# Minibinder mutants against phosphoglycerate mutase

The target is phosphoglycerate mutase from Candidatus Daviesbacteria.

Target sequence: MTGEKVREMSNLVIVRHGEYGRDMRLNAKGRDQMYNMAEILQGVLARKNTAHILSSTAPRALDSAKILSEILNVPIEEHELLWSESGHPEDLDGAYGPIKSLQEKADLGIVVTHLEYAESLPPFLLEKEFNKFASSREVRKGEGVLLDYRREILIYLK

Starting minibinder: MAEVIIPFDGDPFIIEGDNASPKKKAEFLEKVLNGEINAEIFESSEEEAKEKGSVRVPIDDILS

A model of the two together, with the target as the first chain:
């Protein structure tokens, strides 16, 4: 069957939310981290047609996604399954679903999530999409990992 | 000094450095995505590359 939708996405960026305080909301450092990330991603977006954000529903992730959304003028879609921590166990196969759907509708995809997904999704996706192996690397708060679908590589944005 | 970690053997590119502005990081990122930058440009020696698994290069040397 050749009627299957074609992948529109050239880049996917997986972002670990910024630093946050006791109120579970981004603090000043976390906001600055996201401003810096947004500026980097503006450069990527400059040659893209569309972009979409998938965000964990955790307050700290939504705060991060909203900064990116406002600066980049990109809509947010919320997904509780992107929230990983005690009580919200990681599910890589489950997370792949929304990401696969995003591949069909955005030239640049942005996923705002937590430590577990930020570190495990990039190598998982590289293997899933291209049958290539990469070791997981540390992703601190406010950092991200870009998957380039054309070159089939990961680029860490620290 | 801002640095770029360039992979030796299939490892990912890493763009880091406290002194690199987001604009410079974005500029370097564009060159990587366009295929203008690859590991062969930055190899220093076989022994050093094998030991480190990557090569660290000042970002300004790349964005000349």
């Amino acid at each position: 069957m050749t009627g299957e939708k074609v992948r529109e996405m050239s880049n996917l960026v997986i972002v670990r939310h910024g630093e946050y305080g006791r109120d579970m909301r981004l603090n000043a450092k976390g906001r600055d981290q996201m401003y810096n990330m947004a500026e980097i991603l503006q450069g990527v977006l400059a040659r893209k047609n569309t972009a979409h954000i998938l965000s964990s529903t955790a307050p700290r992730a939504l705060d991060s996604a909203k900064i990116l959304s406002e600066i980049l003028n990109v809509p947010i879609e919320e997904h509780e399954l992107l929230w990983s921590e005690s009580g919200h166990p990681e599910d890589l196969d489950g997370a792949y679903g929304p990401i696969k759907s995003l591949q069909e509708k955005a030239d640049l995809g942005i996923v705002v999530t937590h430590l577990e997904y930020a570190e495990s999704l990039p190598p998982f996706l590289l293997e899933k999409e291209f049958n290539k192996f990469a070791s997981s690397r540390e992703v601190r708060k406010g950092e991200g990992v870009l998957l380039d679908y054309r070159r089939e590589i990961l680029i860490y944005l620290k | 000094m801002a640095e770029v970690i360039i992979p030796f053997d299939g490892d990912p590119f890493i763009i880091e450095g406290d002194n690199a502005s987001p604009k410079k990081k974005a500029e370097f990122l564009e060159k990587v995505l366009n295929g203008e930058i690859n590991a062969e440009i930055f190899e220093s020696s076989e022994e050093e590359a094998k030991e480190k698994g990557s090569v660290r290069v000042p970002i300004d040397d790349i964005l000349s």

Every structure and binding effect described here was computed; none was measured in a laboratory.

## The first helix and second strand

The first mutant carried L33A, in the binder's first helix. The starting design had no reliably modelled pose, so what Leu33 touched on the target was unknown. Predicted affinity decreased, and the starting design stayed the incumbent. Ala33 could not be placed with confidence either. The mutation removed much of a greasy side chain, but no contact was available to show why that mattered.

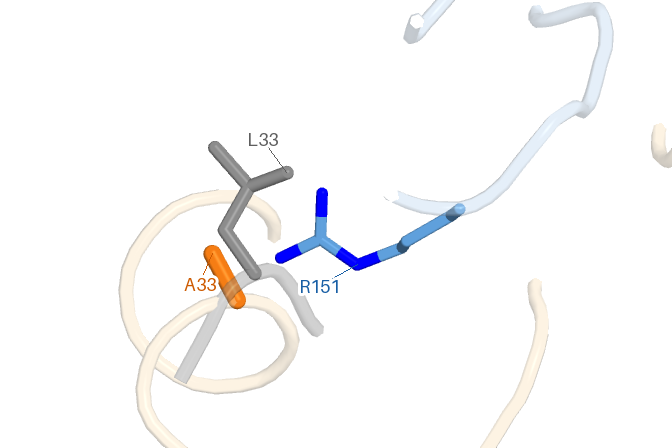
Close-up of L33A, with the old side chain gray, the new one orange and the target's Arg151 blue; the old binder is laid onto the new pose. Here and below, any dashes link polar atoms that lie close in one sampled model; a bond that most other predictions lack is treated as absent in the text.

The next mutant combined I14L, in the second strand, with P22D, in the first helix. Neither original residue had a dependable position against the target. Predicted affinity decreased, so neither mutation was kept. The mutant's pose was just as uncertain, and the two effects could not be separated. I14L only reshaped a greasy side chain, whereas P22D introduced a negative charge.

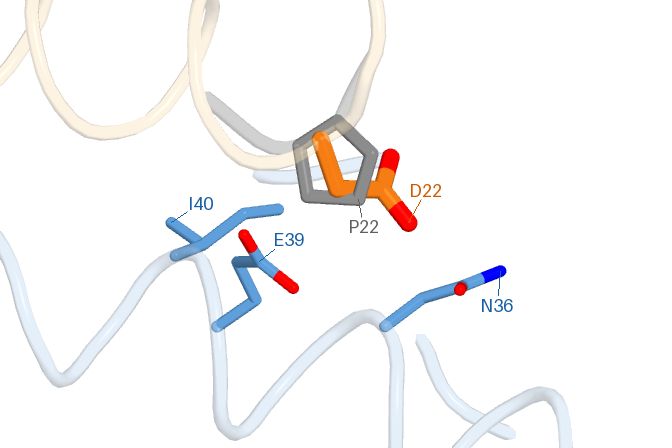
Close-up of P22D, with the target's Asn36, Glu39 and Ile40.

L29K and N34Q were then made together, both in the first helix. Contacts for Leu29 and Asn34 were still unresolved. This pair also brought a decrease in predicted affinity, and the incumbent was unchanged. L29K swapped a greasy side chain for a charged one, while N34Q merely lengthened a polar one, but without a trustworthy pose the loss could not be assigned to either.

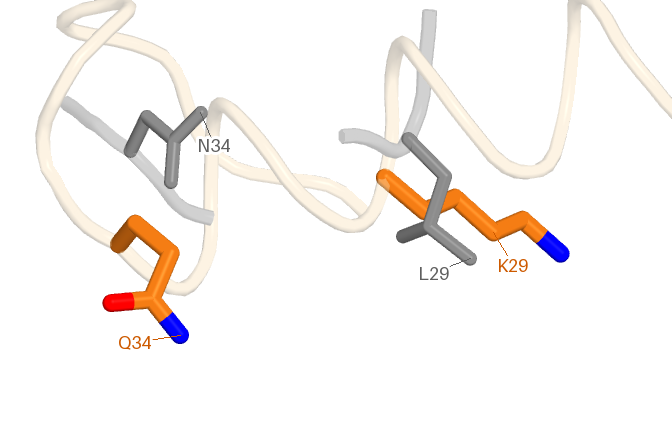
Close-up of L29K and N34Q, with the old binder laid onto the new pose and no target residue close enough to be drawn.

Another pair joined E16R, in the second strand, to K25R, in the first helix. Neither Glu16 nor Lys25 had a known partner on the target. Predicted affinity decreased again, and both mutations were dropped. E16R reversed a charge and K25R preserved one, yet the uncertain models gave no contact that would explain the result.

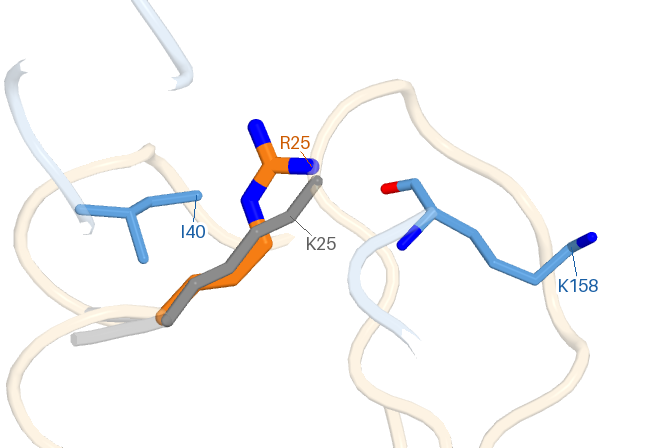
Close-up of K25R, with the target's Ile40 and Lys158.

D11N, in the loop before the second strand, was tested with G17F, at the far end of that strand. The contacts of Asp11 and Gly17 were unknown. Here predicted affinity increased, and the double mutant became the incumbent. Its pose could be read with more confidence, although neither Asn11 nor Phe17 held a steady contact with the target. The contacts therefore did not explain the gain, and the two mutations were not separated.

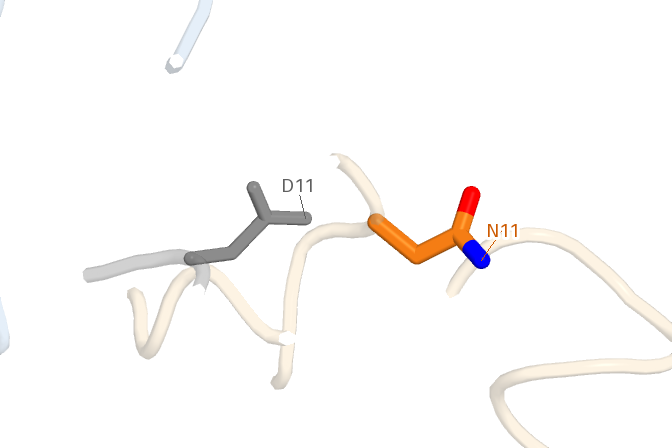
Close-up of D11N, with the old binder laid onto the new pose and no target residue close enough to be drawn.

## The first helix against the target's helices

P22D was now made alone in the new incumbent. Pro22, in the first helix, rested against the target's Asn36 and Glu39, both on a target helix. Predicted affinity decreased sharply, and Pro22 was retained. The mutant had no reliable pose. A likely reason is charge: aspartate would bring a second negative group close to the target's Glu39, where proline was neutral.

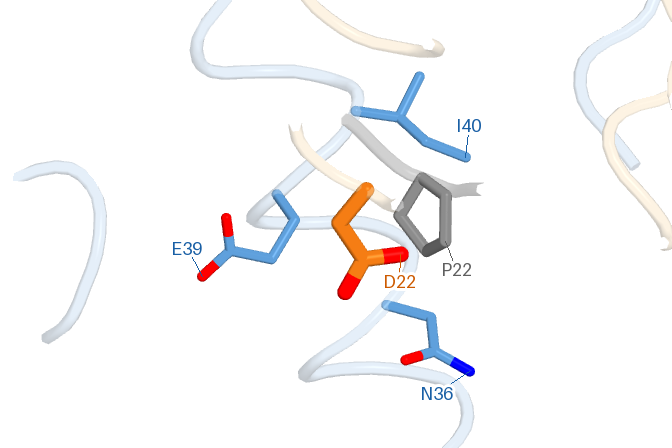
Close-up of P22D in the new incumbent, with the target's Asn36, Glu39 and Ile40.

L33A was also repeated in this background. Leu33 sat against the target's Asn11, Val44, Leu146 and Asp148, a largely buried-looking mix with two greasy members. The mutation caused a large decrease in predicted affinity and was not carried forward. Confidence in the pose was lost. Alanine was probably too small to replace the leucine's contact with Val44 and Leu146.

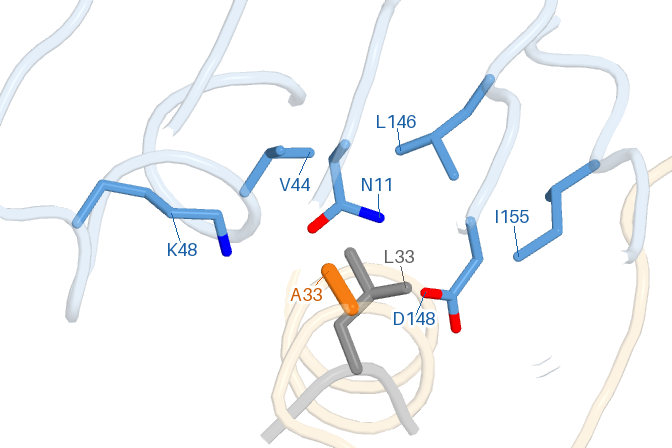
Close-up of L33A, laid onto the earlier design's pose, with the target's Asn11, Val44, Lys48, Leu146, Asp148 and Ile155.

I5V, in the first strand, was paired with A26E, in the first helix. Ile5 lay against the target's Arg137 and Tyr156 and shared a backbone hydrogen bond with Leu154, while Ala26 met Ile40. Predicted affinity fell a long way, and the incumbent stood. Neither new residue could be placed reliably. I5V was a small trim, whereas A26E set a charge beside greasy Ile40; the latter may have cost more, but the pair did not prove it.

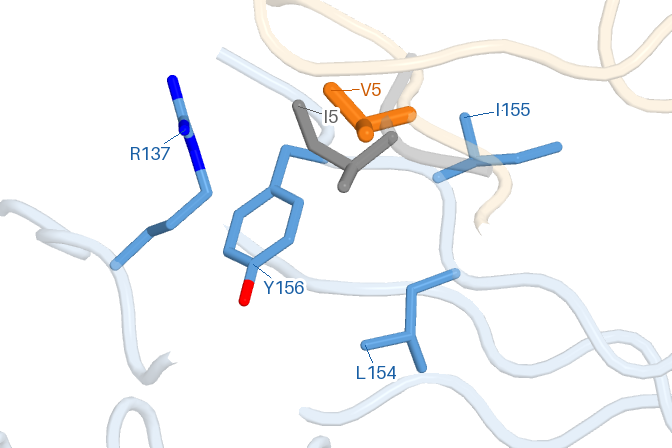
Close-up of I5V, laid onto the earlier design's pose, with the target's Arg137, Leu154, Ile155 and Tyr156.

E30Q and N34V came next, both on the first helix. Glu30 contacted the target's Gly43 and Ala46, and Asn34 contacted Arg47. Predicted affinity decreased, and neither mutation was adopted. The pose again became unreliable. Together the mutations removed a negative charge and a polar group from the neighborhood of positively charged Arg47, a plausible source of the loss, though their shares remained unknown.

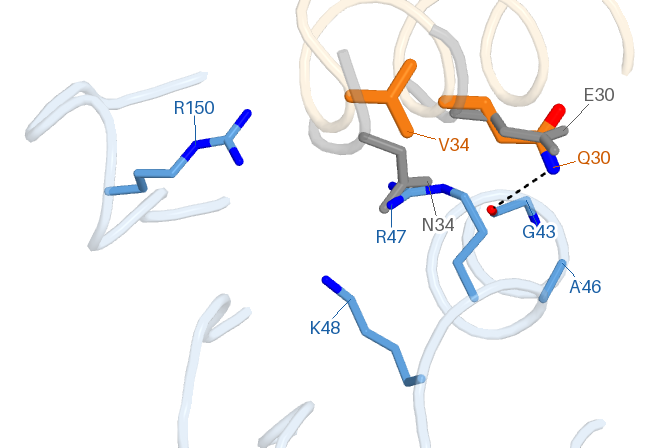
Close-up of E30Q and N34V, with the target's Gly43, Ala46, Arg47, Lys48 and Arg150.

## The first strand and the loop after it

E3Y and I5D both altered the first strand. Glu3 formed a salt bridge with the target's Arg137 and a backbone hydrogen bond with Tyr156; Ile5 still had the Arg137, Tyr156 and Leu154 contacts described above. Predicted affinity was essentially unchanged, and the incumbent was kept. The binder shifted, leaving Tyr3 and Asp5 without steady partners. Binder residues Val4, Ile6 and Pro7 also lost their contacts with Ile155, Ile153 and Leu126. The contacts did not show what offset so much loss.

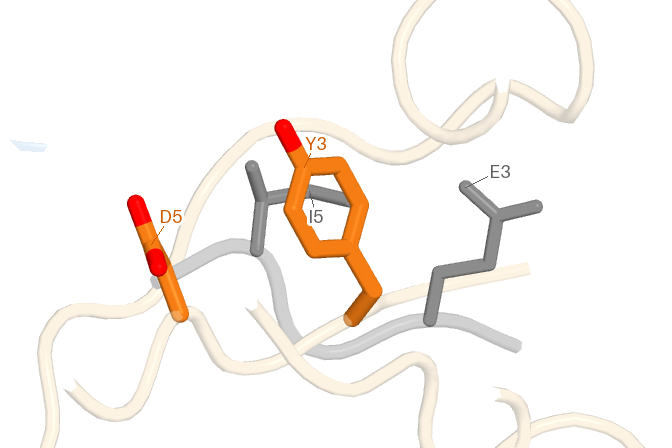
Close-up of E3Y and I5D, with the old binder laid onto the new pose and no target residue close enough to be drawn.

G10I changed the loop that follows. Gly10 made only a marginal contact with the target's Phe133. Once more predicted affinity hardly moved, and the mutation was not kept. Ile10 found no steady contact, but the binder shifted: Asn11 reached Lys132 and Pro12 reached Leu126 and Ala134, while the first strand gave up its contacts with Arg137 and Ile155. The gains and losses may have roughly balanced.

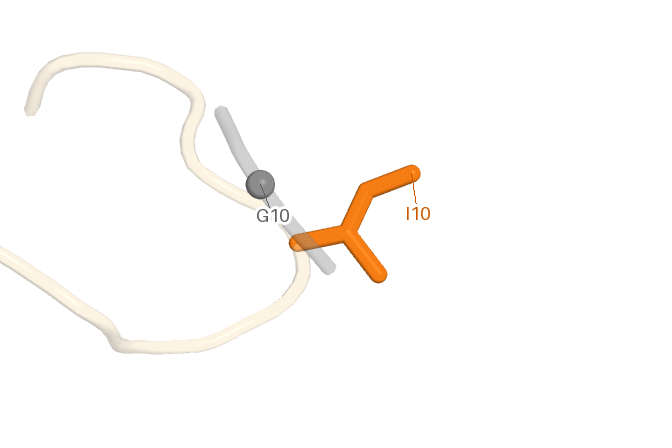
Close-up of G10I, with the old binder laid onto the new pose and no target residue close enough to be drawn.

## The middle and end of the first helix

A26S, midway along the first helix, was combined with G35E, in the loop at its end. Ala26 packed against the target's Ile40, and Gly35 was at the edge of Arg150 and Arg151. Predicted affinity increased greatly, making this mutant the incumbent. Ser26 kept Ile40 and added side-chain hydrogen bonds to the backbone of Glu39 and Gly43; Glu35 only grazed Arg151. The binder also moved, trading first-strand contacts for a backbone hydrogen bond between Phe13 and the target's Leu154. Serine's new polar contacts probably helped, but the mutations were not tested apart.

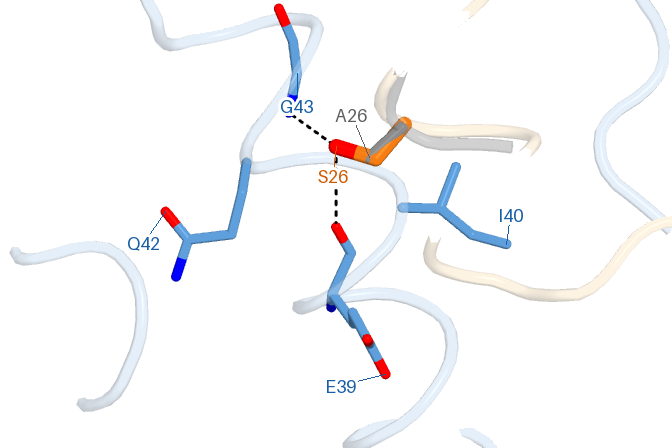
Close-up of A26S, with the target's Glu39, Ile40, Gln42 and Gly43.

## The second strand and the loop leading into it

I14T was made alone in the second strand. Ile14 lay against the target's Ala134, Arg137 and Tyr156. Predicted affinity increased, and Thr14 entered the incumbent. It contacted Leu154 and Tyr156 instead. Nearby, Asn11 gained a side-chain hydrogen bond to the backbone of Ser135 and packed against Arg137, although Pro7, Glu16 and Leu29 each lost a contact. The smaller threonine may have left room for Asn11 to settle there.

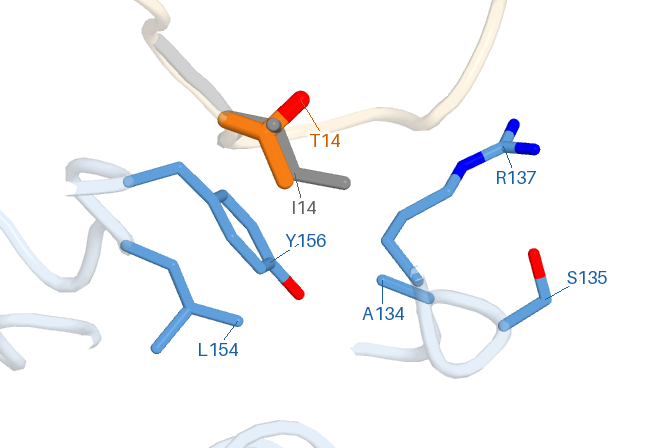
Close-up of I14T, with the target's Ala134, Ser135, Arg137, Leu154 and Tyr156.

I5D returned, this time with F13Y, in the loop before the second strand. Ile5 no longer had a steady target contact, but Phe13 lay on Leu126 and Lys132 and held its backbone hydrogen bond with Leu154. Predicted affinity dropped sharply, and the incumbent was retained. Tyr13 only brushed Ile153 and Leu154, and Asn11 lost its contacts with Ser135 and Arg137. Tyrosine's added polar group probably suited greasy Leu126 less well. Since Ile5 had touched nothing, F13Y was the likelier cause, though not an isolated one.

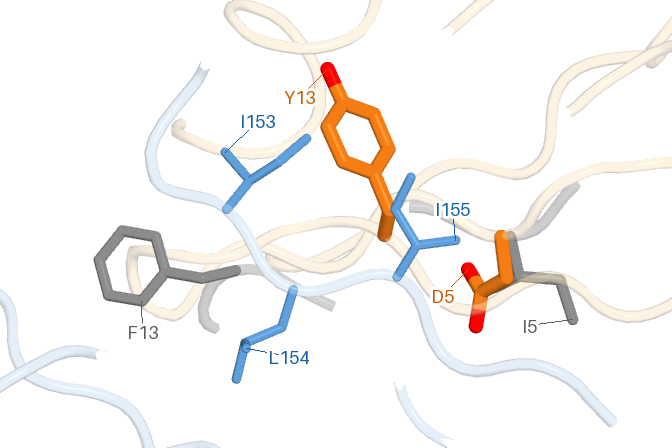
Close-up of F13Y and I5D, with the old binder laid onto the new pose and the target's Ile153, Leu154 and Ile155.

## The helix end, the strand and the loop together

E35P changed the loop after the first helix. Glu35 made slight contact with the target's Arg150 and Arg151. Predicted affinity decreased markedly, and Glu35 stayed. Pro35 grazed only Arg150. Around it, Glu30 and Glu36 lost contacts with Arg47, including the Glu36 salt bridge, and Val32 lost Arg151. Proline offers no negative charge to this arginine-rich area, which may account for part of the loss.

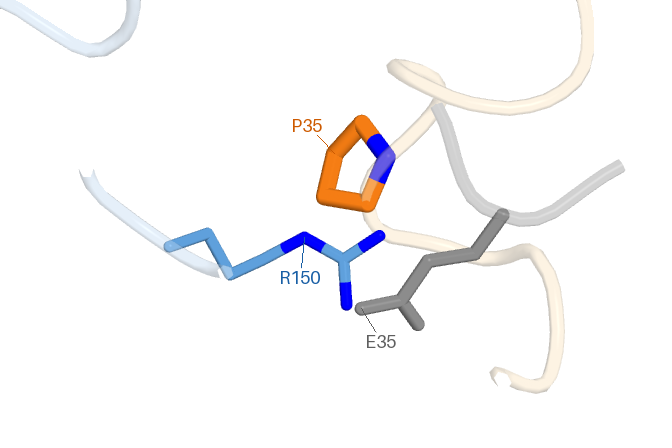
Close-up of E35P, with the old binder laid onto the new pose and the target's Arg150.

I15V, in the second strand, was joined to E30M, in the first helix. Ile15 packed on Ile153 and Ile155 and made backbone hydrogen bonds with Leu154 and Tyr156. Glu30 packed on Gly43, Ala46 and Arg47 and formed a salt bridge with Arg47. The result was a large decrease in predicted affinity, and neither mutation was kept. Val15 preserved the backbone bonds and Ile155 but lost Ile153; Met30 scarcely met Gly43. Losing the charge opposite Arg47 was probably costly, though I15V may have contributed.

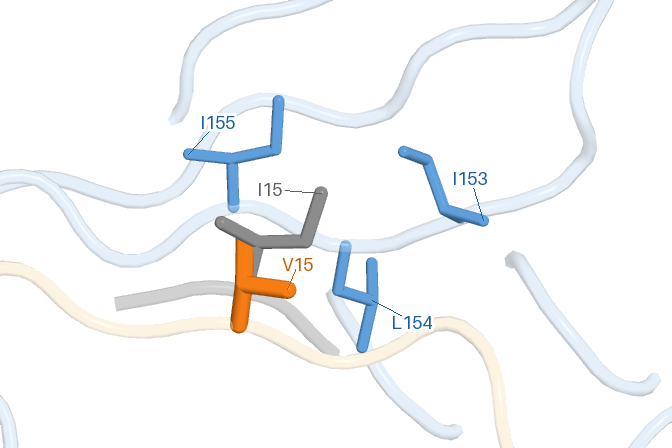
Close-up of I15V, with the target's Ile153, Leu154 and Ile155.

N11E, in the loop before the second strand, was tested with L29I, in the first helix. Asn11 had its side-chain hydrogen bond to the backbone of Ser135 and its contact with Arg137; Leu29 packed on Val44 and Ile155. Predicted affinity decreased, leaving the incumbent in place. Glu11 made only faint contact with Lys132, Phe133 and Ala134, while Ile29 kept Val44 but lost Ile155. The longer, charged glutamate apparently could not replace asparagine's contacts, but the share due to L29I was unresolved.

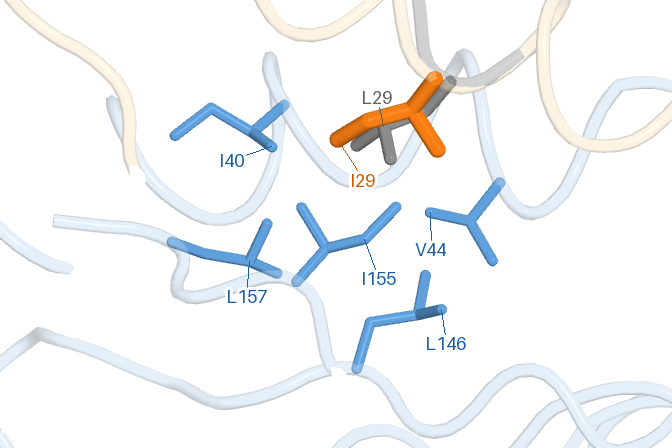
Close-up of L29I, with the target's Ile40, Val44, Leu146, Ile155 and Leu157.

## The final design

The overall best was the incumbent established by I14T. It carried D11N, I14T, G17F, A26S and G35E, and its predicted affinity was far higher than that of the starting design.

Final minibinder: MAEVIIPFDGNPFTIEFDNASPKKKSEFLEKVLNEEINAEIFESSEEEAKEKGSVRVPIDDILS

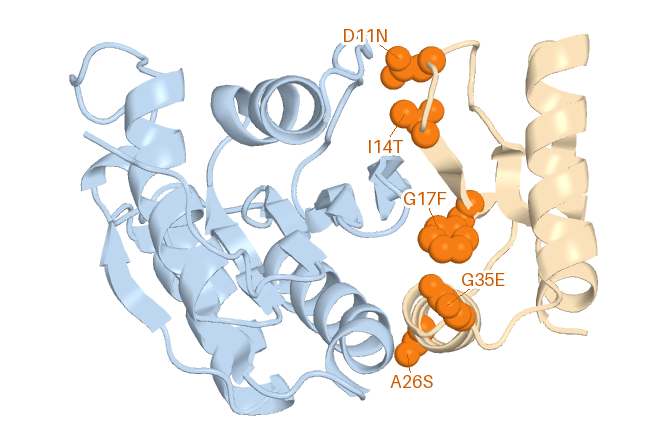
The whole final complex, with the target pale blue, the binder pale orange and the side chains that differ from the start shown as orange spheres.

## What this target wants from a binder

The predictions favored a first helix with a greasy side, held in place by selected polar contacts. Leucine at position 33 had the clearest support: alanine lowered predicted affinity in both backgrounds, and the modelled site included Val44 and Leu146. Leu29 played a similar part against Val44 and Ile155, though its replacements were tested only in pairs. At position 22, near Glu39, neutral proline was favored and aspartate was best avoided.

Position 26 appeared to want a small side chain that can hydrogen bond, as serine did with the target's backbone, but that gain arrived together with G35E. Glutamate there fared badly alongside I5V. Near Arg47, the predictions favored keeping the negative charge of Glu30; both neutral replacements accompanied losses, always with a second mutation present. Glu36 also paired with Arg47 but was never changed itself. At position 35, glutamate was clearly preferred to proline.

In the second strand, Thr14 was better than isoleucine when tested alone. Ile15 combined greasy packing with backbone hydrogen bonds, and its exact size remains an open question. In the preceding loop, the models favored Phe13 against Leu126 and Lys132, and Asn11 for its hydrogen bond to Ser135's backbone; tyrosine and glutamate, respectively, looked less suitable, although each was tested with a partner. Asp9, unchanged throughout, formed a salt bridge with Arg137.

The first strand appeared more forgiving: E3Y with I5D left predicted affinity about level, and the final pose did not rely on either position. For a next design, the predictions favor preserving the greasy helix contacts, matching negative side chains to the target's arginines, and keeping added negative charge away from Glu39.